Interviewer: A tryptophan on a strand gives this site its most recognisable feature. It belongs to the target, a DUF3221 domain-containing protein from Rubinisphaera, and the binder is a nanobody. Here are the two sequences we start from.
Target: MYLVLACGLLVLAGCGGSGDVTRGDVVGTVTFNGEPVEEGFIQFIPVPGVEGAPVKLWIRDGKFDSTRDEIDNRGIPVGMNRVEIIGRKATGKQIKVMGEVEDEVIQFIPARYNEESELQLDVPAKQITHDFELTE
Starting binder: QVKLQESGGGLVQPGGSLRLSCASSVPDLNVNYEGWYRQAPGKQRELVAGIRYTGSTRYADSVKGRFTISRDDAKNTVFLQMNSLTTEDTAVYYCNALYGGRPSTEEYWGQGTQVTVSS

Folding the sequences together gives this model.
Amino acid sequence: MYLVLACGLLVLAGCGGSGDVTRGDVVGTVTFNGEPVEEGFIQFIPVPGVEGAPVKLWIRDGKFDSTRDEIDNRGIPVGMNRVEIIGRKATGKQIKVMGEVEDEVIQFIPARYNEESELQLDVPAKQITHDFELTE
Amino acid sequence: QVKLQESGGGLVQPGGSLRLSCASSVPDLNVNYEGWYRQAPGKQRELVAGIRYTGSTRYADSVKGRFTISRDDAKNTVFLQMNSLTTEDTAVYYCNALYGGRPSTEEYWGQGTQVTVSS
């Protein structure tokens, strides 16, 4: 019974399509100037030569968890990954979005942690904890 | 500098379908919303469909049930599937995006793609 679905067993190694990529997991926190980043995204981008596609995770209440993220819970490609982090916060102003009034939300993390990021993390084939302490 | 590039417009008969694409030149990690607007000759630009960074969508009443907006993060691309087209859908369709920006939000528009629905 299970062994047929252990398509699972043997074919799991090949079942996931891009799942030929070995994956680990990263769980941790993100702070900026000592304060939790209440909302944002963290993206793990395999460096050239490392197999896999980028993985984007929510940051909520200063935390991220690749094992159960709402966007992507497949895990992080094993190997060196470049890390991009953004934080989102309201400015206190309102704007019109698609005909409705909404709070203006901006990105507040310096470019050296996202578009110009030199952050890297070597992800092993297991779950690790890693905290990012960002500063101005 | 962000560049938005529309494609997929053209000529189609009433009742037909088209799929519009909007590719962004930058990663979308910092986008707040993306959307499609349209403008017929002599009319003001109007919202067609939008999608927020959360995945939440909104549609103009005139296109509900016929059009579907979707997003492919891996391709940095937003799509507009347009079904059951009528001559009233004839317009230039523009892609639009609002980025979080720093210190303030930044809004970008594509150049537009013509959609013509005609027998």
């Amino acid at each position: 019974m299970y062994l047929v679905l252990a398509c699972g067993l043997l074919v799991l190694a090949g079942c996931g399509g891009s799942g030929d990529v070995t994956r680990g997991d990263v769980v941790g926190t993100v702070t900026f100037n000592g304060e939790p980043v209440e909302e944002g995204f963290i993206q793990f981008i395999p460096v050239p030569g490392v197999e896999g596609a980028p993985v984007k995770l929510w940051i909520r209440d200063g935390k991220f968890d690749s094992t159960r993220d709402e966007i992507d819970n497949r895990g992080i490609p094993v190997g060196m990954n470049r890390v991009e982090i953004i934080g989102r916060k309201a400015t206190g102003k309102q704007i019109k979005v698609m005909g409705e009034v909404e709070d203006e939300v901006i990105q507040f993390i310096p470019a050296r942690y996202n578009e110009e990021s030199e952050l890297q993390l070597d992800v092993p084939a297991k779950q690790i904890t890693h905290d990012f302490e960002l500063t101005e | 500098q962000v560049k938005l590039q529309e494609s997929g417009g053209g000529l189609v008969q009433p009742g037909g379908s088209l799929r519009l694409s909007c590719a962004s030149s930058v990663p979308d990690l910092n986008v707040n919303y993306e959307g499609w607007y349209r403008q017929a000759p002599g009319k003001q630009r109007e919202l067609v469909a939008g999608i927020r960074y959360t995945g939440s969508t909104r549609y103009a009443d005139s296109v509900k049930g016929r059009f579907t907006i979707s997003r492919d993060d891996a391709k940095n691309t937003v799509f507009l599937q347009m079904n059951s087209l009528t001559t009233e859908d004839t317009a230039v369709y523009y892609c639009n995006a609002l980025y979080g920006g720093r210190p303030s939000t930044e809004e970008y528009w594509g150049q537009g793609t013509q959609v013509t629905v005609s027998s």
What surrounds that tryptophan?

Designer: It is W58, and the target's F41 lies close by. Around this greasy patch are charges: K56 and R88 are positive, E39 and E84 negative. Further along, the target offers M98 beside two acids, E100 and E102, and then a stretch from E104 to P110. In the starting model, binder Y53 covers F41 and W58, L29 sits beside it, and arginines R52, R58 and R102 face the acids. Both the complexes and the verdicts on binding come from computation, not from measurement, so whether any of these designs really binds is unknown.

Interviewer: The first step is T54D/R58N, both in CDR2. I'd welcome your opinion on whether it pushes the affinity of the binder up or down.

Designer: T54 has no steady contact with the target. R58 has several: a salt bridge with E100, a hydrogen bond to the backbone of M98, and packing on both. The prediction is down. N58 only grazes M98, while D54 still finds no steady partner. Asparagine has no charge to offer E100, which probably matters, though D73 also loses its salt bridge with the target's K56. The baseline stays as it was.

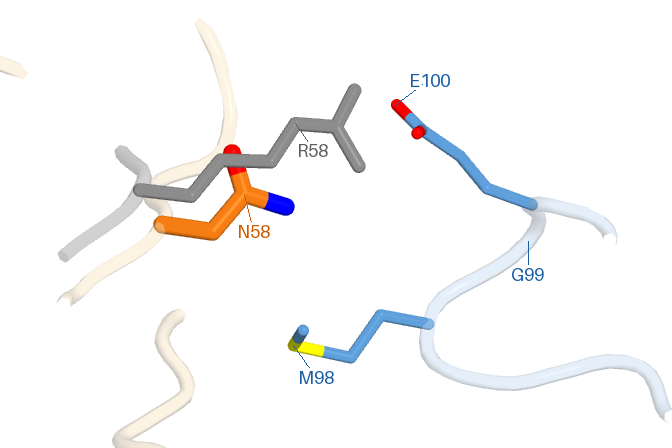
Close-up of R58N beside the target's M98, G99 and E100, with the old side chain gray, the new one orange and the target's residues blue. These views use one predicted model apiece and draw its polar contacts as dashes; the text goes by what most predictions agree on, which may be fewer bonds.

Interviewer: Next, D28W/G50M on the same baseline. D28 is in CDR1 and G50 in CDR2. Does this variant lose affinity for the target?

Designer: D28 touches nothing steadily, and G50 only brushes M98. Yes, affinity is predicted to be lost. M50 now packs on M98, but W28 merely skims R88. Meanwhile L29 gives up F41 and K56, and Y53 gives up W58. The likely reason is that two bulky side chains add less contact than their neighbours lose. The baseline is unchanged.

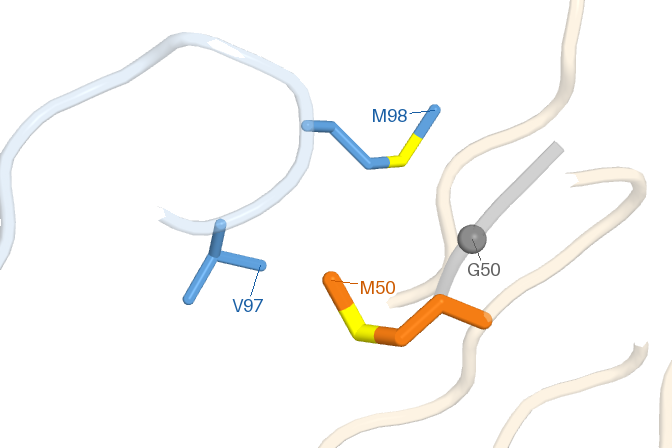
Close-up of G50M beside the target's V97 and M98.

Interviewer: Then Y53F/R102Y, in CDR2 and CDR3. What is the expected binding outcome?

Designer: Y53 packs on F41, W58 and R88 and hydrogen-bonds to E39 and R88. R102 packs on F108 and forms a salt bridge with E136. The expected result is diminished binding. F53 keeps F41 and R88 but loses W58 and both hydrogen bonds, since phenylalanine has no hydroxyl. Y102 stays on F108 and exchanges the salt bridge for a hydrogen bond to E136. Either change could be responsible, and the baseline holds.

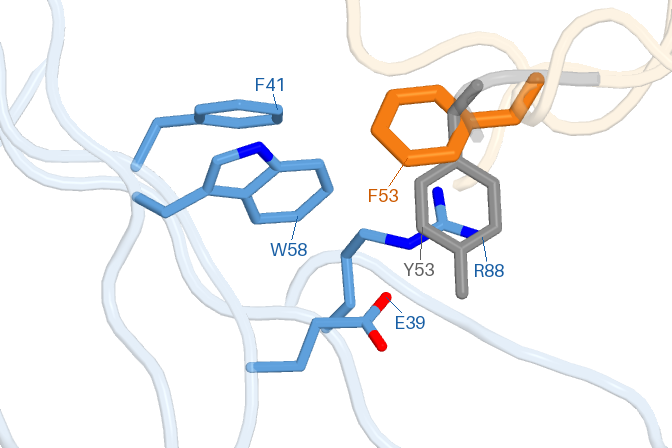
Close-up of Y53F beside the target's E39, F41, W58 and R88.

Interviewer: Now N30Q/R52E, in CDR1 and CDR2. Determine whether this variant retains, exceeds, or falls short of the binding of the baseline.

Designer: N30 packs on Q107. R52 packs on M98 and forms a salt bridge with E102. The variant is predicted to fall far short. The model doesn't settle on a trustworthy arrangement, so there are no new contacts to read. One plausible factor is charge: E52 would bring a negative side chain to a spot where the target is already acidic. Nothing here separates that from the glutamine, and the baseline stays.

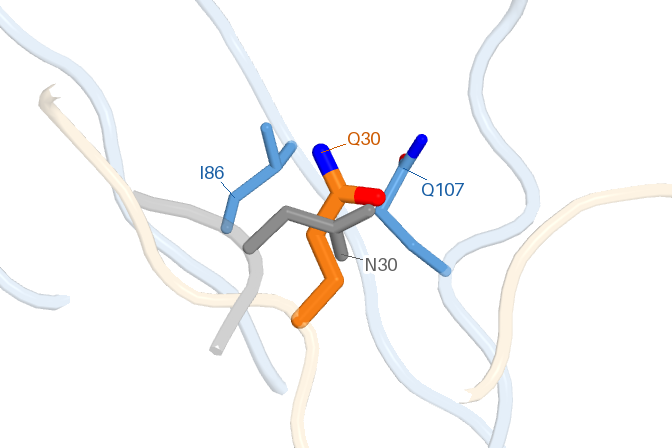
Close-up of N30Q beside the target's I86 and Q107.

Interviewer: Position 30 comes up again in D28S/N30F, both in CDR1. What happens to affinity for the target when this pair is introduced into the binder?

Designer: In the baseline, D28 has no steady contact and N30 has only Q107. Affinity is predicted to rise. F30 now packs on I86, Q107, N114 and E115, while S28 still has no steady contact. A large aromatic ring probably covers this mixed surface better than a small amide, though the two substitutions came together. This variant becomes the new baseline, with S28 and F30.

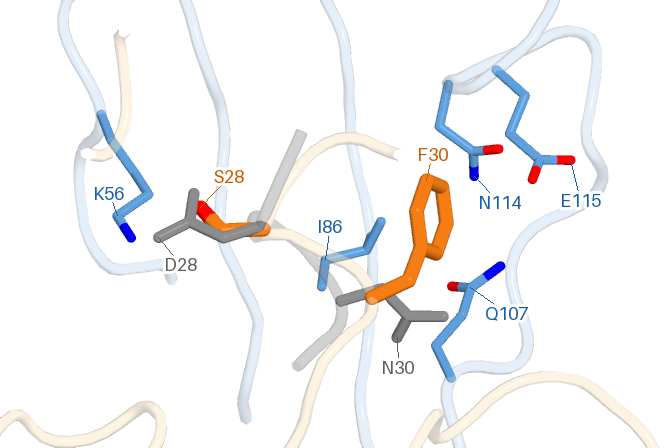
Close-up of N30F and D28S beside the target's K56, I86, Q107, N114 and E115.

Interviewer: On that new baseline, L29D/T105L changes CDR1 and CDR3. I'd welcome your opinion on whether it pushes affinity up or down.

Designer: L29 packs on F41, K56 and I86, and its backbone hydrogen-bonds to R88. T105 packs on the target's E104 and hydrogen-bonds to it through both backbone and side chain. The prediction is down, by a wide margin. D29 gains a salt bridge with K56 but leaves F41, and Y53 loses F41 and W58. L105 keeps only its packing on E104. A charged side chain is probably a poor fit beside F41, even with K56 near. The baseline remains.

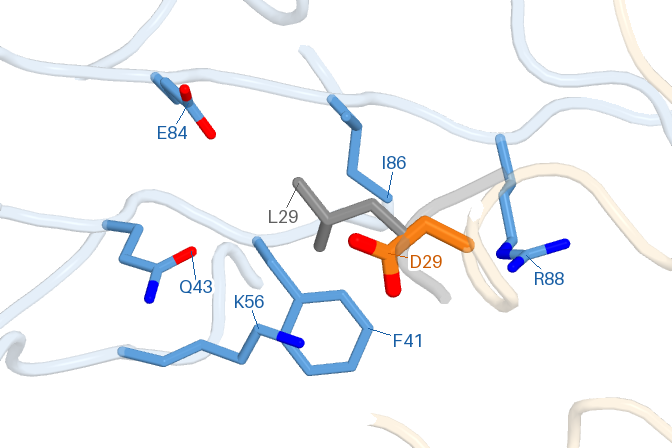
Close-up of L29D beside the target's F41, Q43, K56, E84, I86 and R88.

Interviewer: L29I/Y53S is next, in CDR1 and CDR2. Does it lose affinity for the target?

Designer: L29 has the contacts I just described. Y53 packs on F41, W58 and R88 and hydrogen-bonds to E39. Yes, a large loss is predicted. The whole binder shifts in the model. I29 reaches F41 and W58, but S53 scarcely meets R88, and F30 leaves N114 and E115. Serine is probably too small to replace the tyrosine ring, although the pairing leaves isoleucine's part open. The baseline is kept.

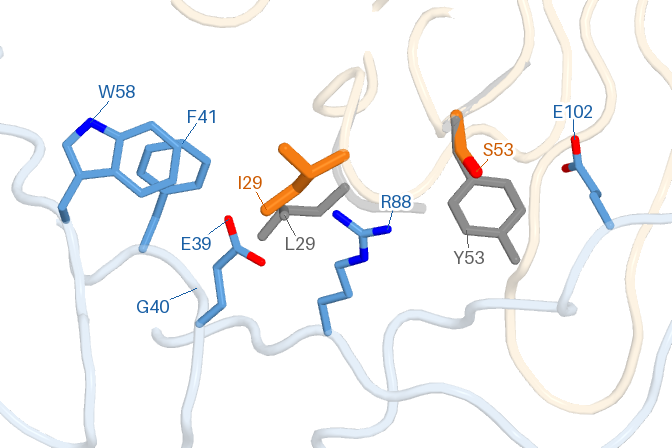
Close-up of L29I and Y53S, with the old binder laid onto the new pose, beside the target's E39, G40, F41, W58, R88 and E102.

Interviewer: And L29I/T54D, where both substitutions have been seen before with other partners? What is the expected binding outcome?

Designer: L29 still packs on F41, K56 and I86, and T54 now packs on W58. Improved binding is expected. I29 touches F41, Q43, K56, E84 and I86, a broader set, though the backbone hydrogen bond to R88 is gone. D54 stays on W58, and Y53 loses its bond to E39. The wider contact of isoleucine is a likely contributor, but aspartate's share can't be separated. The baseline now carries I29 and D54.

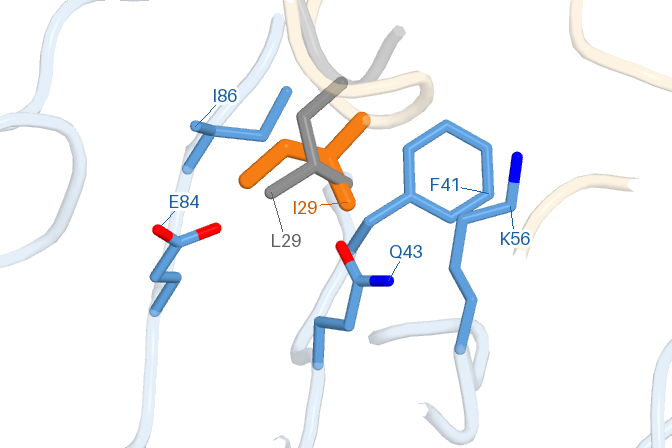
Close-up of L29I beside the target's F41, Q43, K56, E84 and I86.

Interviewer: From there, S28D/R58K, in CDR1 and CDR2. Does this variant retain, exceed, or fall short of the binding of the baseline?

Designer: S28 barely meets K56, while R58 holds E100 and M98 as before. The variant is predicted to fall short. D28 does form a salt bridge with K56, and K58 keeps its salt bridge with E100 and its hydrogen bond to the backbone of M98. What goes is K58's packing on E100, along with I29's contact with Q43. Lysine may simply cover less than arginine, but the contacts only partly explain the result. The baseline stands.

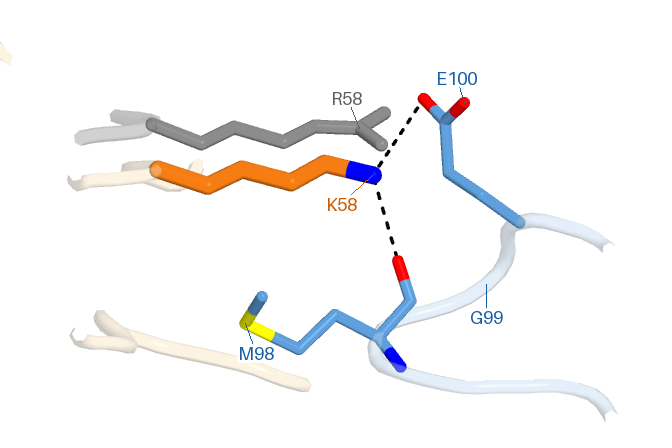
Close-up of R58K beside the target's M98, G99 and E100.

Interviewer: I29L/S104G puts leucine back in CDR1 and alters CDR3. What happens to affinity for the target?

Designer: I29 has its five partners, F41, Q43, K56, E84 and I86. The binder's S104 lightly touches the target's E104 and I106. Affinity is predicted to fall. L29 keeps F41, K56 and I86 but drops Q43 and E84, and G104 only grazes I106. The narrower reach of leucine probably counts, though glycine may contribute too. The baseline keeps I29 and S104.

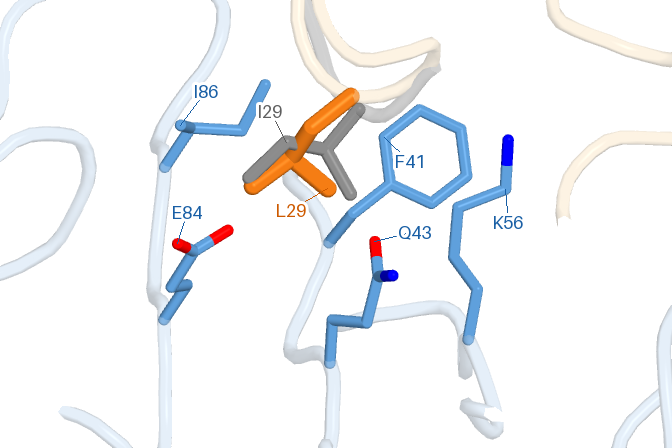
Close-up of I29L beside the target's F41, Q43, K56, E84 and I86.

Interviewer: F30H/R52S, in CDR1 and CDR2: would you say it pushes affinity up or down?

Designer: F30 packs on I86, Q107, N114 and E115. R52 packs on M98 and forms salt bridges with E100 and E102. Down, according to the prediction. H30 keeps Q107 and N114 only, and S52 has no steady contact. Serine is too short and uncharged to do the arginine's work, and histidine is more polar than phenylalanine, so both may cost something. The baseline is unchanged.

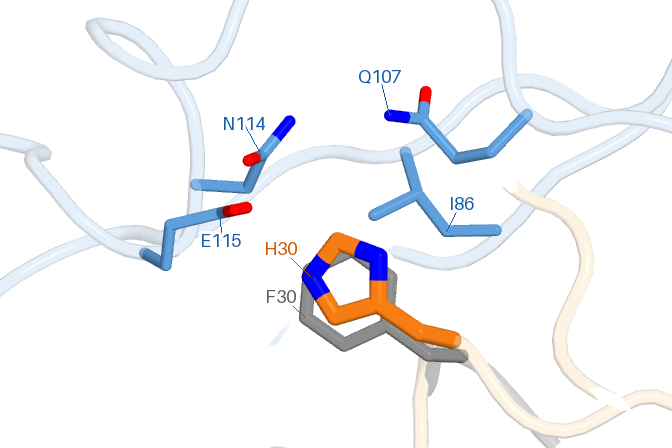
Close-up of F30H beside the target's I86, Q107, N114 and E115.

Interviewer: Y53I/P103Q is the next step, in CDR2 and CDR3. Does it lose affinity for the target?

Designer: Y53 packs on F41, W58 and R88, and P103 just brushes T91 and I106. Yes, a loss is predicted. I53 retains F41 alone, and Q103 lightly touches I106. CDR3 does gain: G101 pairs backbone to backbone with Q107, and R102 hydrogen-bonds to the backbone of F108. Those gains apparently don't offset the lost aromatic ring, if that is the cause. The baseline keeps Y53 and P103.

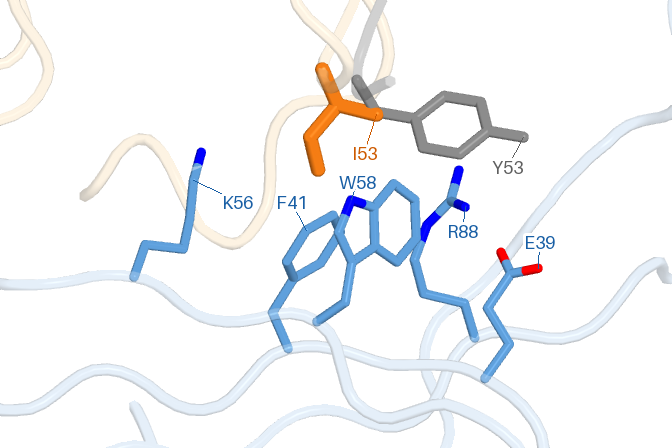
Close-up of Y53I beside the target's E39, F41, K56, W58 and R88.

Interviewer: What is the expected binding outcome of P103T/T105V, both in CDR3?

Designer: P103 makes those same light contacts. T105 packs on the target's E104 and hydrogen-bonds to it through backbone and side chain. Improved binding is expected. V105 keeps the packing but neither hydrogen bond, and T103 only skims I106. R102 gains the backbone of F108 and packing on I109, and G101 pairs with Q107. Similar CDR3 gains accompanied the previous loss, so the contacts don't fully explain this result. The baseline now includes T103 and V105.

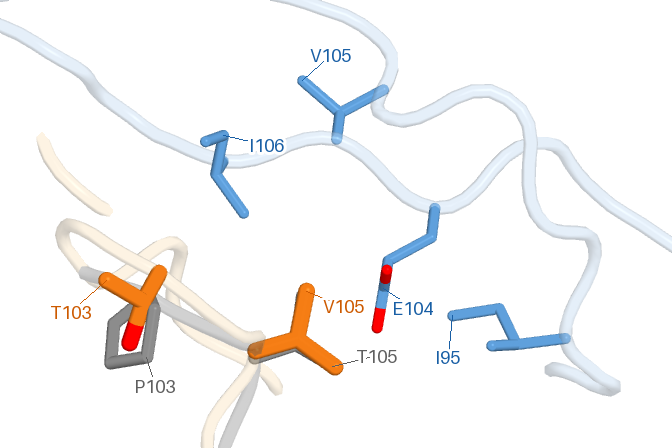
Close-up of T105V and P103T beside the target's I95, E104, V105 and I106.

Interviewer: With that as the baseline, does F30L/Y53F, in CDR1 and CDR2, retain, exceed, or fall short of its binding?

Designer: F30 packs on I86, Q107, N114 and E115, and Y53 on F41, W58 and R88. It is predicted to fall short. L30 keeps only Q107 and E115. F53 holds all three of its partners, and its backbone gains a hydrogen bond to K56. However, I29 loses Q43 and K56, and D54 loses W58. Leucine lacks the flat ring and probably covers less here, but the pair can't be split. The baseline stays.

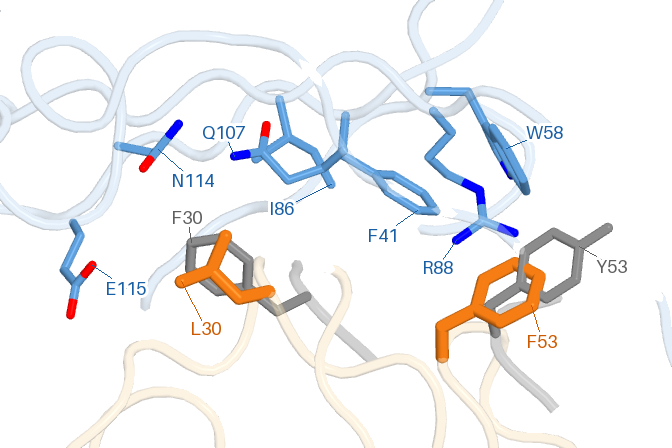
Close-up of Y53F and F30L beside the target's F41, W58, I86, R88, Q107, N114 and E115.

Interviewer: And I51F/R102E, in CDR2 and CDR3? What happens to affinity for the target?

Designer: I51 has no steady contact. R102 packs on F108, I109 and P110, hydrogen-bonds to the backbone of F108 and forms a salt bridge with E136. Affinity is predicted to fall. E102 makes only faint contacts, and F51 barely meets M98. R52 also loses M98 and its salt bridge with E100. Reversing the charge opposite E136 is a likely cost, though F51 may add to it. The baseline stays put.

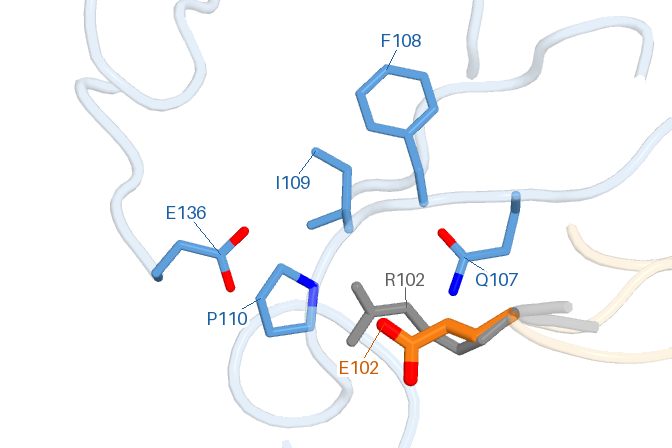
Close-up of R102E beside the target's Q107, F108, I109, P110 and E136.

Interviewer: So which design comes out on top?

Designer: The P103T/T105V variant, which also carries D28S, N30F, L29I and T54D. It is predicted to bind far better than the starting design.
Final binder: QVKLQESGGGLVQPGGSLRLSCASSVPSIFVNYEGWYRQAPGKQRELVAGIRYDGSTRYADSVKGRFTISRDDAKNTVFLQMNSLTTEDTAVYYCNALYGGRTSVEEYWGQGTQVTVSS

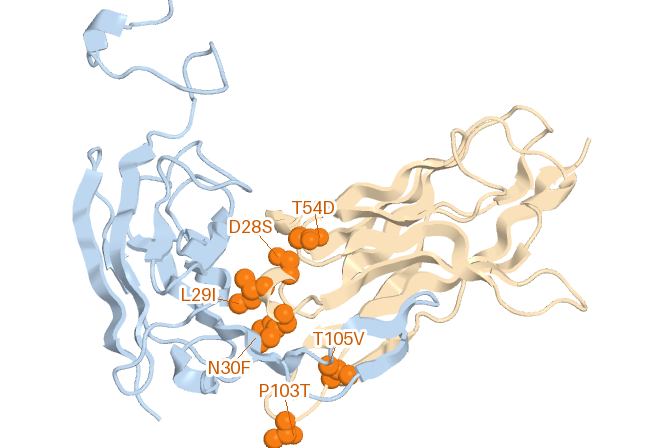
The whole final complex, with the target pale blue, the binder pale orange and the side chains that differ from the start shown as orange spheres.

Interviewer: What does this target want from a binder?

Designer: The predictions favor greasy side chains in the middle and arginines around them. At 29, isoleucine looks best beside F41 and I86, and aspartate looks poor despite K56. At 30, phenylalanine is favored over asparagine, histidine and leucine. At 53, tyrosine holds its place: phenylalanine, isoleucine and serine all appear in weaker variants.

Arginine suits 52, 58 and 102, where it meets E100, E102 and E136. Avoid acids at 52 and 102, and don't assume lysine can stand in at 58. At 105, valine appears in an improved design and leucine in a much weaker one, but each had a partner.

That caution applies throughout, because every step changed two residues. Aspartate at 54 appears in both a weaker and a stronger variant, so its own value is unsettled. And a new contact is no guarantee: D28 and D29 both gained salt bridges with K56 in variants predicted to bind less well.